The starting design was a 65-residue minibinder of three helices, set against an LVIVD repeat-containing protein from Marinoscillum. All structures described here, and all gains, losses and neutral effects, were computed rather than measured.

Target sequence: MRVLISSLLMAGSLLIGCTDSFEPDFEQESVMGFKPIYADGDQQLALESARAIELAGKIYAYQNLLFVNEVGKGVHIFDNTDPKNPTNLRFLSIPGNNDVAIKKGVMYADSYNDLLALEVTQDTVLLLKRIESVMGFSEEYPFENNSYFECVDPEKGKVVGWERTELEKPKCYRP

Starting binder: MRDAILRLIREFRDFKAEAKSSGDSDNPRVRRFFIRNVLQLIDELDIDDPDEAIELMREVRRLAR

This is the structural model for those sequences.
Amino acid sequence: MRVLISSLLMAGSLLIGCTDSFEPDFEQESVMGFKPIYADGDQQLALESARAIELAGKIYAYQNLLFVNEVGKGVHIFDNTDPKNPTNLRFLSIPGNNDVAIKKGVMYADSYNDLLALEVTQDTVLLLKRIESVMGFSEEYPFENNSYFECVDPEKGKVVGWERTELEKPKCYRP
Amino acid sequence: MRDAILRLIREFRDFKAEAKSSGDSDNPRVRRFFIRNVLQLIDELDIDDPDEAIELMREVRRLAR
Repeated sequence: MRVLISSLLMAGSLLIGCTDSFEPDFEQESVMGFKPIYADGDQQLALESARAIELAGKIYAYQNLLFVNEVGKGVHIFDNTDPKNPTNLRFLSIPGNNDVAIKKGVMYADSYNDLLALEVTQDTVLLLKRIESVMGFSEEYPFENNSYFECVDPEKGKVVGWERTELEKPKCYRP
Repeated sequence: MRDAILRLIREFRDFKAEAKSSGDSDNPRVRRFFIRNVLQLIDELDIDDPDEAIELMREVRRLAR
């Protein structure tokens, strides 16, 4: 039994095999940093035709209407005049949306980091106001000082977040 | 300052600290929780003018700095 324990401790020869010093792995080839998250550039704020629920989120009732969140994408609008038999009317597309509330006919909704005030009728949606970056978000660089990040690619769209991840030879740095 | 406004200022600070420590500023669960508190504040203060909502949120954000 003592010999087996000593043999396991002598497995330090695996460390010798991992010391291939000819590899320049220490030269920032891989480092923890931040990767930008881009908005879905194909999604627009719009009132669209009804469609099937795919990933339901929060449900919100208002007067004779029922709003069912499509997680990250907006709300399905149902006529709920007969609660046993709701009718799917329309889909309100809201990019990056997860929650709504209605106060005196004004819908307040999130859109990624923004707060929207909307007027929604049977046929249209009107953006009354947008409160940008409610959560103190930067599109240009991550929160953390002294961090590496994947440089923003303007062709990929608007940056809506940052994800901590391992980066290969990152070229951007926040001091 | 109303108690609801002070609560929202604390939620702003807590969100920023959590996002910084986790390194995930686009966490939908954390974002949704925070936005839900904002919507609740709008309802509690009976805000139905989008311009008033904008000014409130700017002031809360400034004070949460």

Helix 2 lay across the target's strands, placing binder L39 and I42 against target Y108 and binder F34 against target V134 and M135. Helix 1 also touched M135, while helix 3 covered target K129 and I131. Binder D43, D46 and D48 formed salt bridges at the target's K103/K104 pair.

Introducing S25Y, V30I and D43M into the binder greatly increased its predicted affinity. Y25 reached the target's aromatic F34, F137, F143 and W162, where serine had only grazed F143. M43 gave up a salt bridge to target K103 but lay along A101, I102 and K103, and binder I42 and L45 gained backbone hydrogen bonds to that lysine. I30 made no lasting contact. Added nonpolar burial probably helped, although no single mutation could be credited. This mutant became the current lead.

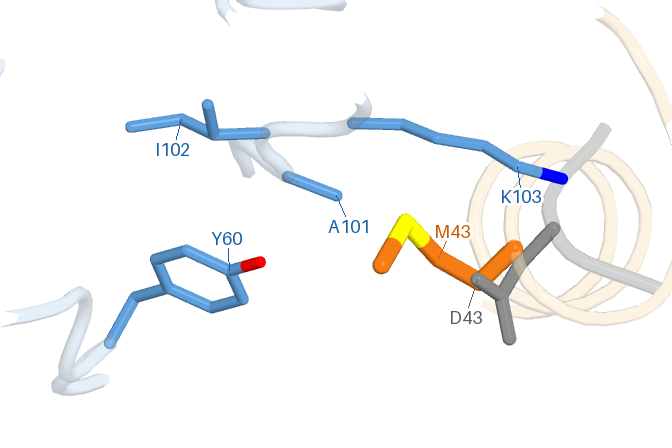
D43M beside target Y60, A101, I102 and K103, with the old side chain gray, the new one orange and target residues blue. Each close-up shows one of several predicted models, with close polar atoms joined by dashes; some don't hold up in repeat predictions, and the text doesn't count them.

When I42D was made, the binder was predicted to bind far worse, and the lead was retained. I42 had rested against target Y108 and hydrogen-bonded through its backbone to K103. The mutant could not be placed reliably, but a carboxylate would be expected to suit that aromatic surface poorly.

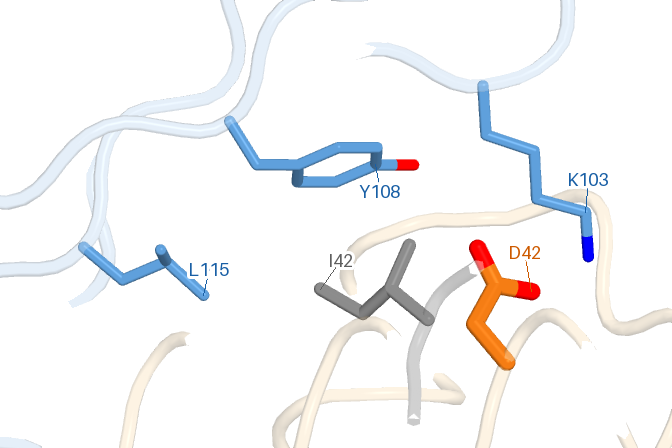
I42D with target K103, Y108 and L115.

With I42A, the modelled binder held the target much less firmly and was set aside. Its placement was also uncertain. Since alanine adds no charge, the two substitutions together suggested that isoleucine's hydrophobic bulk against target Y108 was needed.

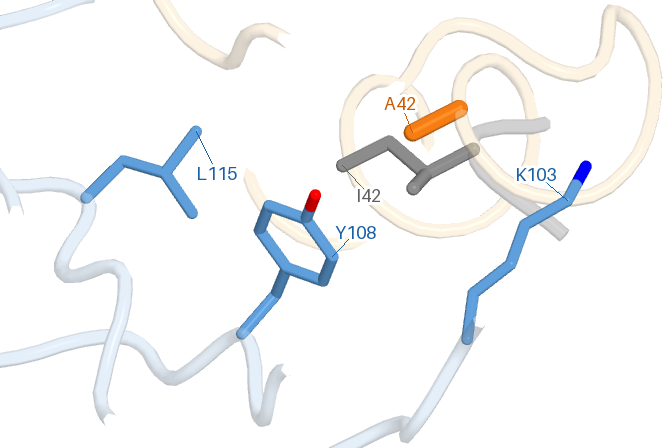
I42A with target K103, Y108 and L115.

Relative to the current lead, F12I and D49Y made the predicted interaction neither appreciably stronger nor weaker, and neither was kept. Before and after, position 12 only brushed target V134 and position 49 target Y108, apparently leaving little to gain or lose.

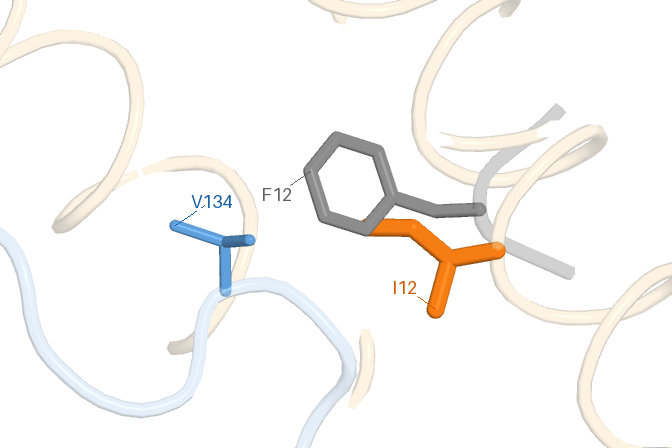
F12I near target V134.

With F15M and R31E engineered in, the binder was a looser partner in the prediction, and the lead stood. M15 lost the phenylalanine's contact with target M135. E31 touched M135 but lacked the arginine's hydrogen bonds to target N113 and the V160 backbone, plausibly because glutamate is shorter and cannot donate them. The binder also shifted, losing the salt bridge from its D51 to target K129.

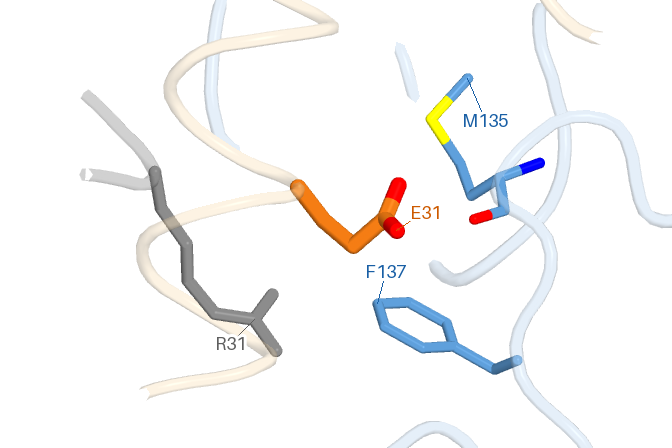
R31E with target M135 and F137, the old binder superimposed on the new pose.

Introducing I35M increased the computed affinity. Isoleucine had touched only target D110, whereas methionine also reached N113, D114, L115 and V134. The longer, flexible side chain appeared to fill a recess that the branched one could not. Elsewhere, binder D26 gained hydrogen bonds to the target backbone at F143 and W162, while R31 lost its bond to V160. The mutant became the current lead.

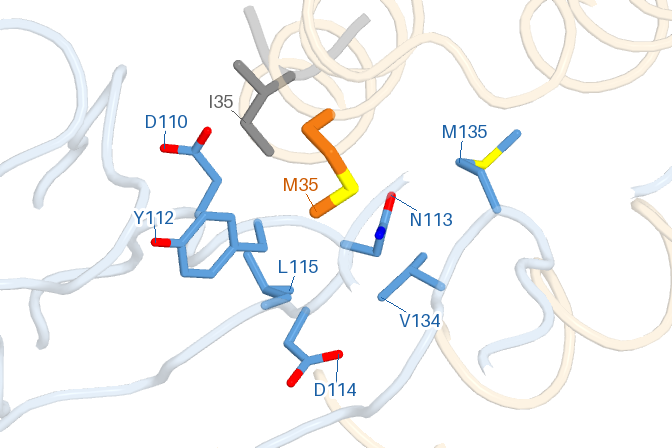
I35M among target D110, Y112, N113, D114, L115, V134 and M135.

When Y25L, D26S and M35I were made together, predicted binding was far worse, and the lead was unchanged. L25 still met target F143 and added F137, but S26 lost the hydrogen bonds to F143 and W162, and I35 touched only target D110 and M135. Undoing the preceding gain probably explained part of the decline.

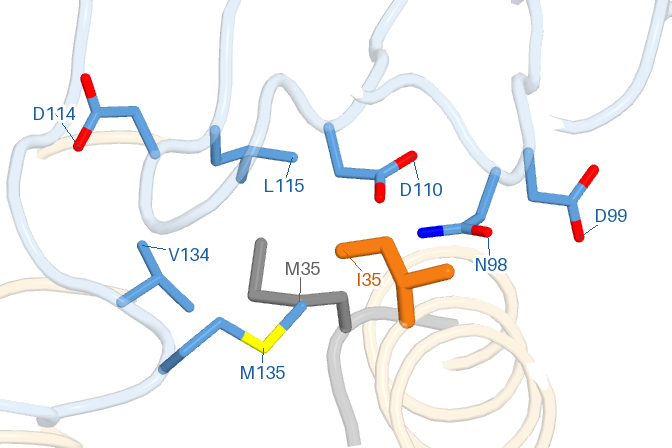
M35I with target N98, D99, D110, D114, L115, V134 and M135.

With N27F and M57V, the modelled binder held the target more firmly. Asparagine had scarcely reached target W162, whereas F27 settled against M135, F137 and G161, a largely nonpolar patch suited to an aromatic ring. V57 kept the contact with target I131 and added V134. Binder R31 regained its bond to target V160, although D26 lost its hydrogen bonds. The pair, whose contributions were not separated, was carried forward into the current lead.

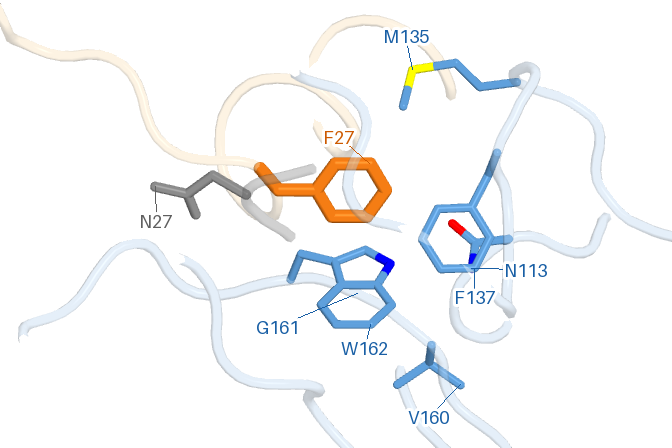
N27F with target N113, M135, F137, V160, G161 and W162.

Relative to that lead, R36A and R61N made the predicted interaction weaker and were discarded. A36 gave up a salt bridge to target D99, while also removing a positive charge from beside target K58. R61 had only skimmed target E132, S133 and V134, and N61 hydrogen-bonded to the M135 backbone. Either mutation could have been responsible.

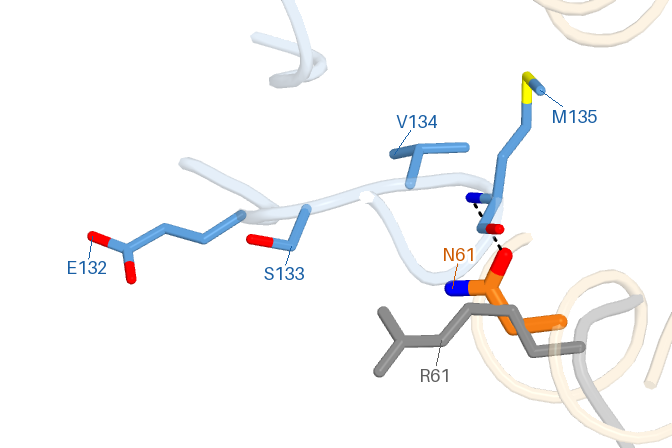
R61N with target E132, S133, V134 and M135.

Engineering in R31W, A53P and R61Y gave the target a much looser predicted partner, so the lead remained. W31 spread over target D110, Y112 to D114, V134 and M135, but replaced arginine's hydrogen bonds with ones to D110 and Y112. Y61 engaged target V134 and M135, while binder F34 and M35 lost V134, suggesting crowding. P53 still touched target Y108, though proline may have strained helix 3.

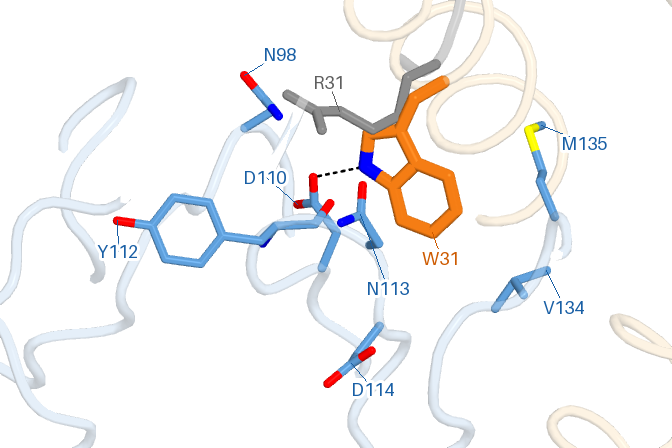
R31W among target N98, D110, Y112, N113, D114, V134 and M135.

Introducing R61H alone sharply decreased the predicted affinity, and it was not adopted. Unlike the loosely placed arginine, histidine lay against target V134 and M135 and hydrogen-bonded to their backbone. Meanwhile, binder M35 and L39 lost target L115, and F27 lost G161. Closer engagement at this edge may have unseated helix 2, though the contacts did not establish the cause.

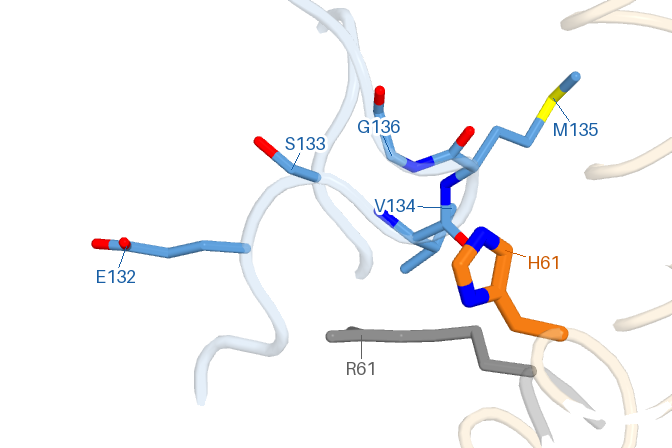
R61H with target E132, S133, V134, M135 and G136.

When F34E, D49E and D51Y were made, the binder was expected to bind far worse, and the lead was kept. E34 retained target M135 but lost V134, putting a charge where a ring had covered hydrophobic side chains. Y51 forfeited the salt bridge to target K129, and E49 made no stable contact. Positions 34 and 51 were the likelier causes.

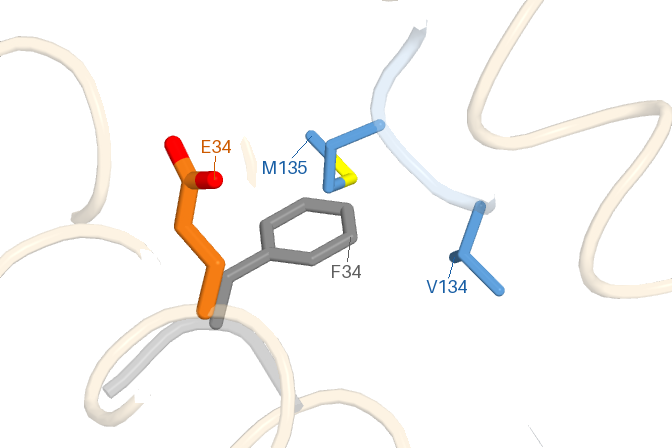
F34E with target V134 and M135.

With R31V, I47W and A53L, the modelled binder held the target much less firmly and did not replace the lead. V31 touched target M135 but lost arginine's contacts with Y112, N113 and V160, and binder F27 lost M135 and G161. W47 gained a backbone hydrogen bond to target K104, and L53 reached L115 and I131 as well as Y108, but these additions evidently did not compensate.

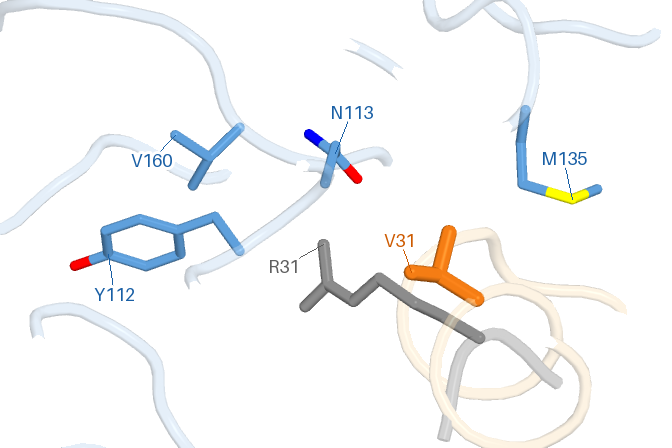
R31V with target Y112, N113, M135 and V160.

Relative to the current lead, D48N and R61F weakened the predicted interaction and were dropped. N48 stayed against target K104 but lacked the charge for a salt bridge. F61 moved onto target V134 and M135, while binder F34 and F27 respectively lost those residues, again suggesting competition for this surface.

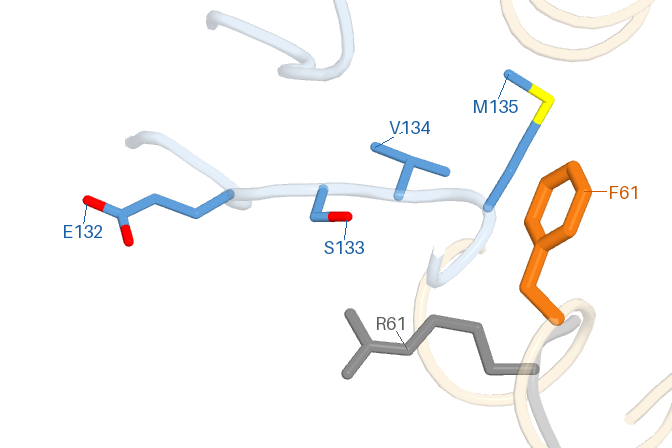
R61F with target E132, S133, V134 and M135.

Engineering in L8F, A19L and K20R left the binder an essentially unchanged partner in the prediction, and the lead stood. These helix 1 positions had no persistent target contact before or after mutation, which probably explained the tolerance.

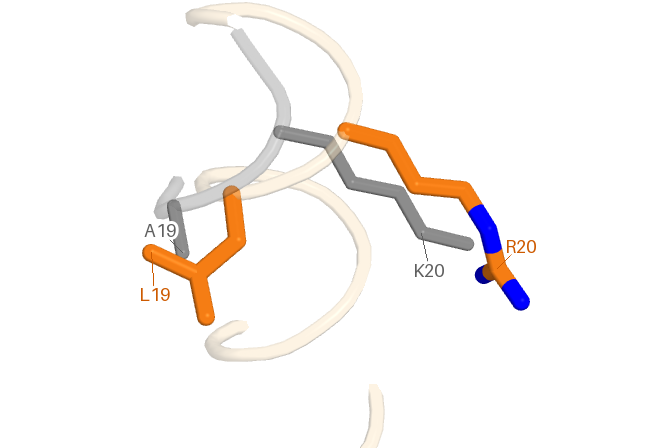
K20R and A19L, with no target residue close enough to be drawn.

Introducing R29N left the computed affinity about the same, and it was not retained. Although position 29 belonged to helix 2, neither side chain engaged the target steadily.

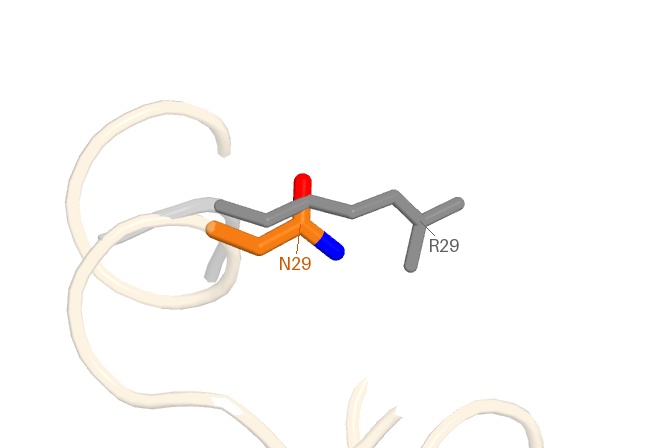
R29N, with no target residue near enough to be shown.

When R36A and R61H were combined, predicted binding was worse, and the lead again remained. The salt bridge to target D99 disappeared, and H61 contacted target V134 and hydrogen-bonded to its backbone. The decline was smaller than with R61H alone, so it gave no evidence that R36A was itself harmful. Proximity to target K58 may have offset the value of that salt bridge.

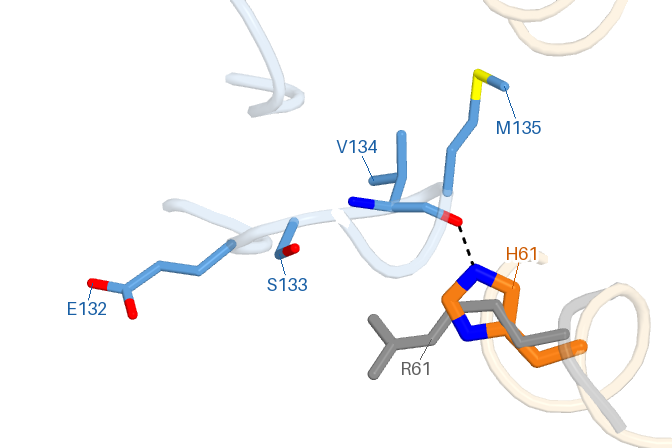
R61H, made alongside R36A, with target E132, S133, V134 and M135.

With M35Y and D51Y, the modelled binder held the target far less firmly, and both were rejected. Y35 kept methionine's neighbors, added target N113 and D114, and hydrogen-bonded to the N113 backbone. However, binder L39 lost target L115 and P50 lost A117 and K129, perhaps because the rigid ring displaced the binder. Y51 touched target K129 without a salt bridge, an equally possible cause.

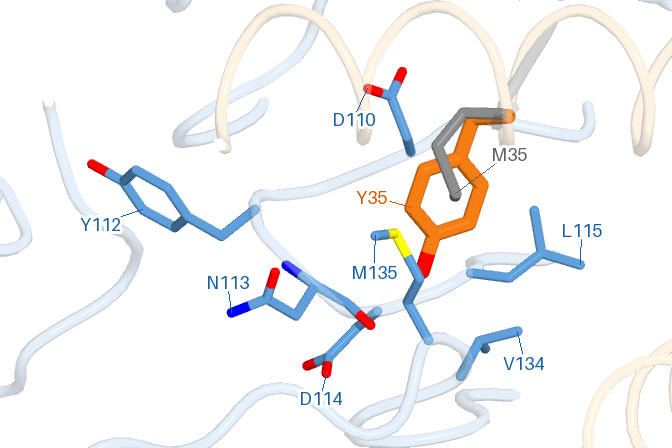
M35Y among target D110, Y112, N113, D114, L115, V134 and M135.

The best design overall carried S25Y, N27F, V30I, I35M, D43M and M57V. It was predicted to bind far better than the starting design, with a confidently modelled interface.

Final binder: MRDAILRLIREFRDFKAEAKSSGDYDFPRIRRFFMRNVLQLIMELDIDDPDEAIELVREVRRLAR

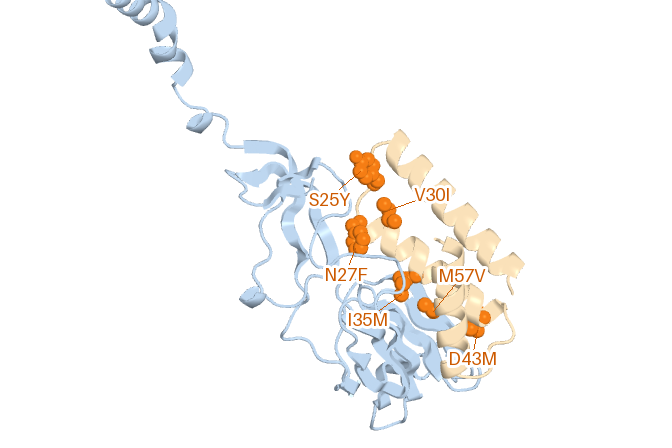
The final complex, with the target pale blue, the binder pale orange and side chains that differ from the start as orange spheres.

Taken together, the predictions favored a hydrophobic face on helix 2. The clearest preferences, each isolated by single mutations, were for isoleucine at binder position 42 against target Y108, flexible methionine at 35 beside target D110, L115 and V134, and arginine over histidine at 61. Binder L39 sat centrally but was never varied. Combined mutants supported aromatic rings at 27 and 34 around target M135, tyrosine at 25, methionine at 43 along target A101 to K103, and valine at 57 against target I131 and V134. Around this core, they favored a long hydrogen-bond donor, R31, for target N113 and V160, and acidic D48 and D51 for target K104 and K129. The changes to avoid were shrinking or charging position 42 and, less certainly, charging 34, replacing R31, removing those acids, or crowding target V134 and M135 from position 61, where new contacts repeatedly accompanied weaker predicted binding.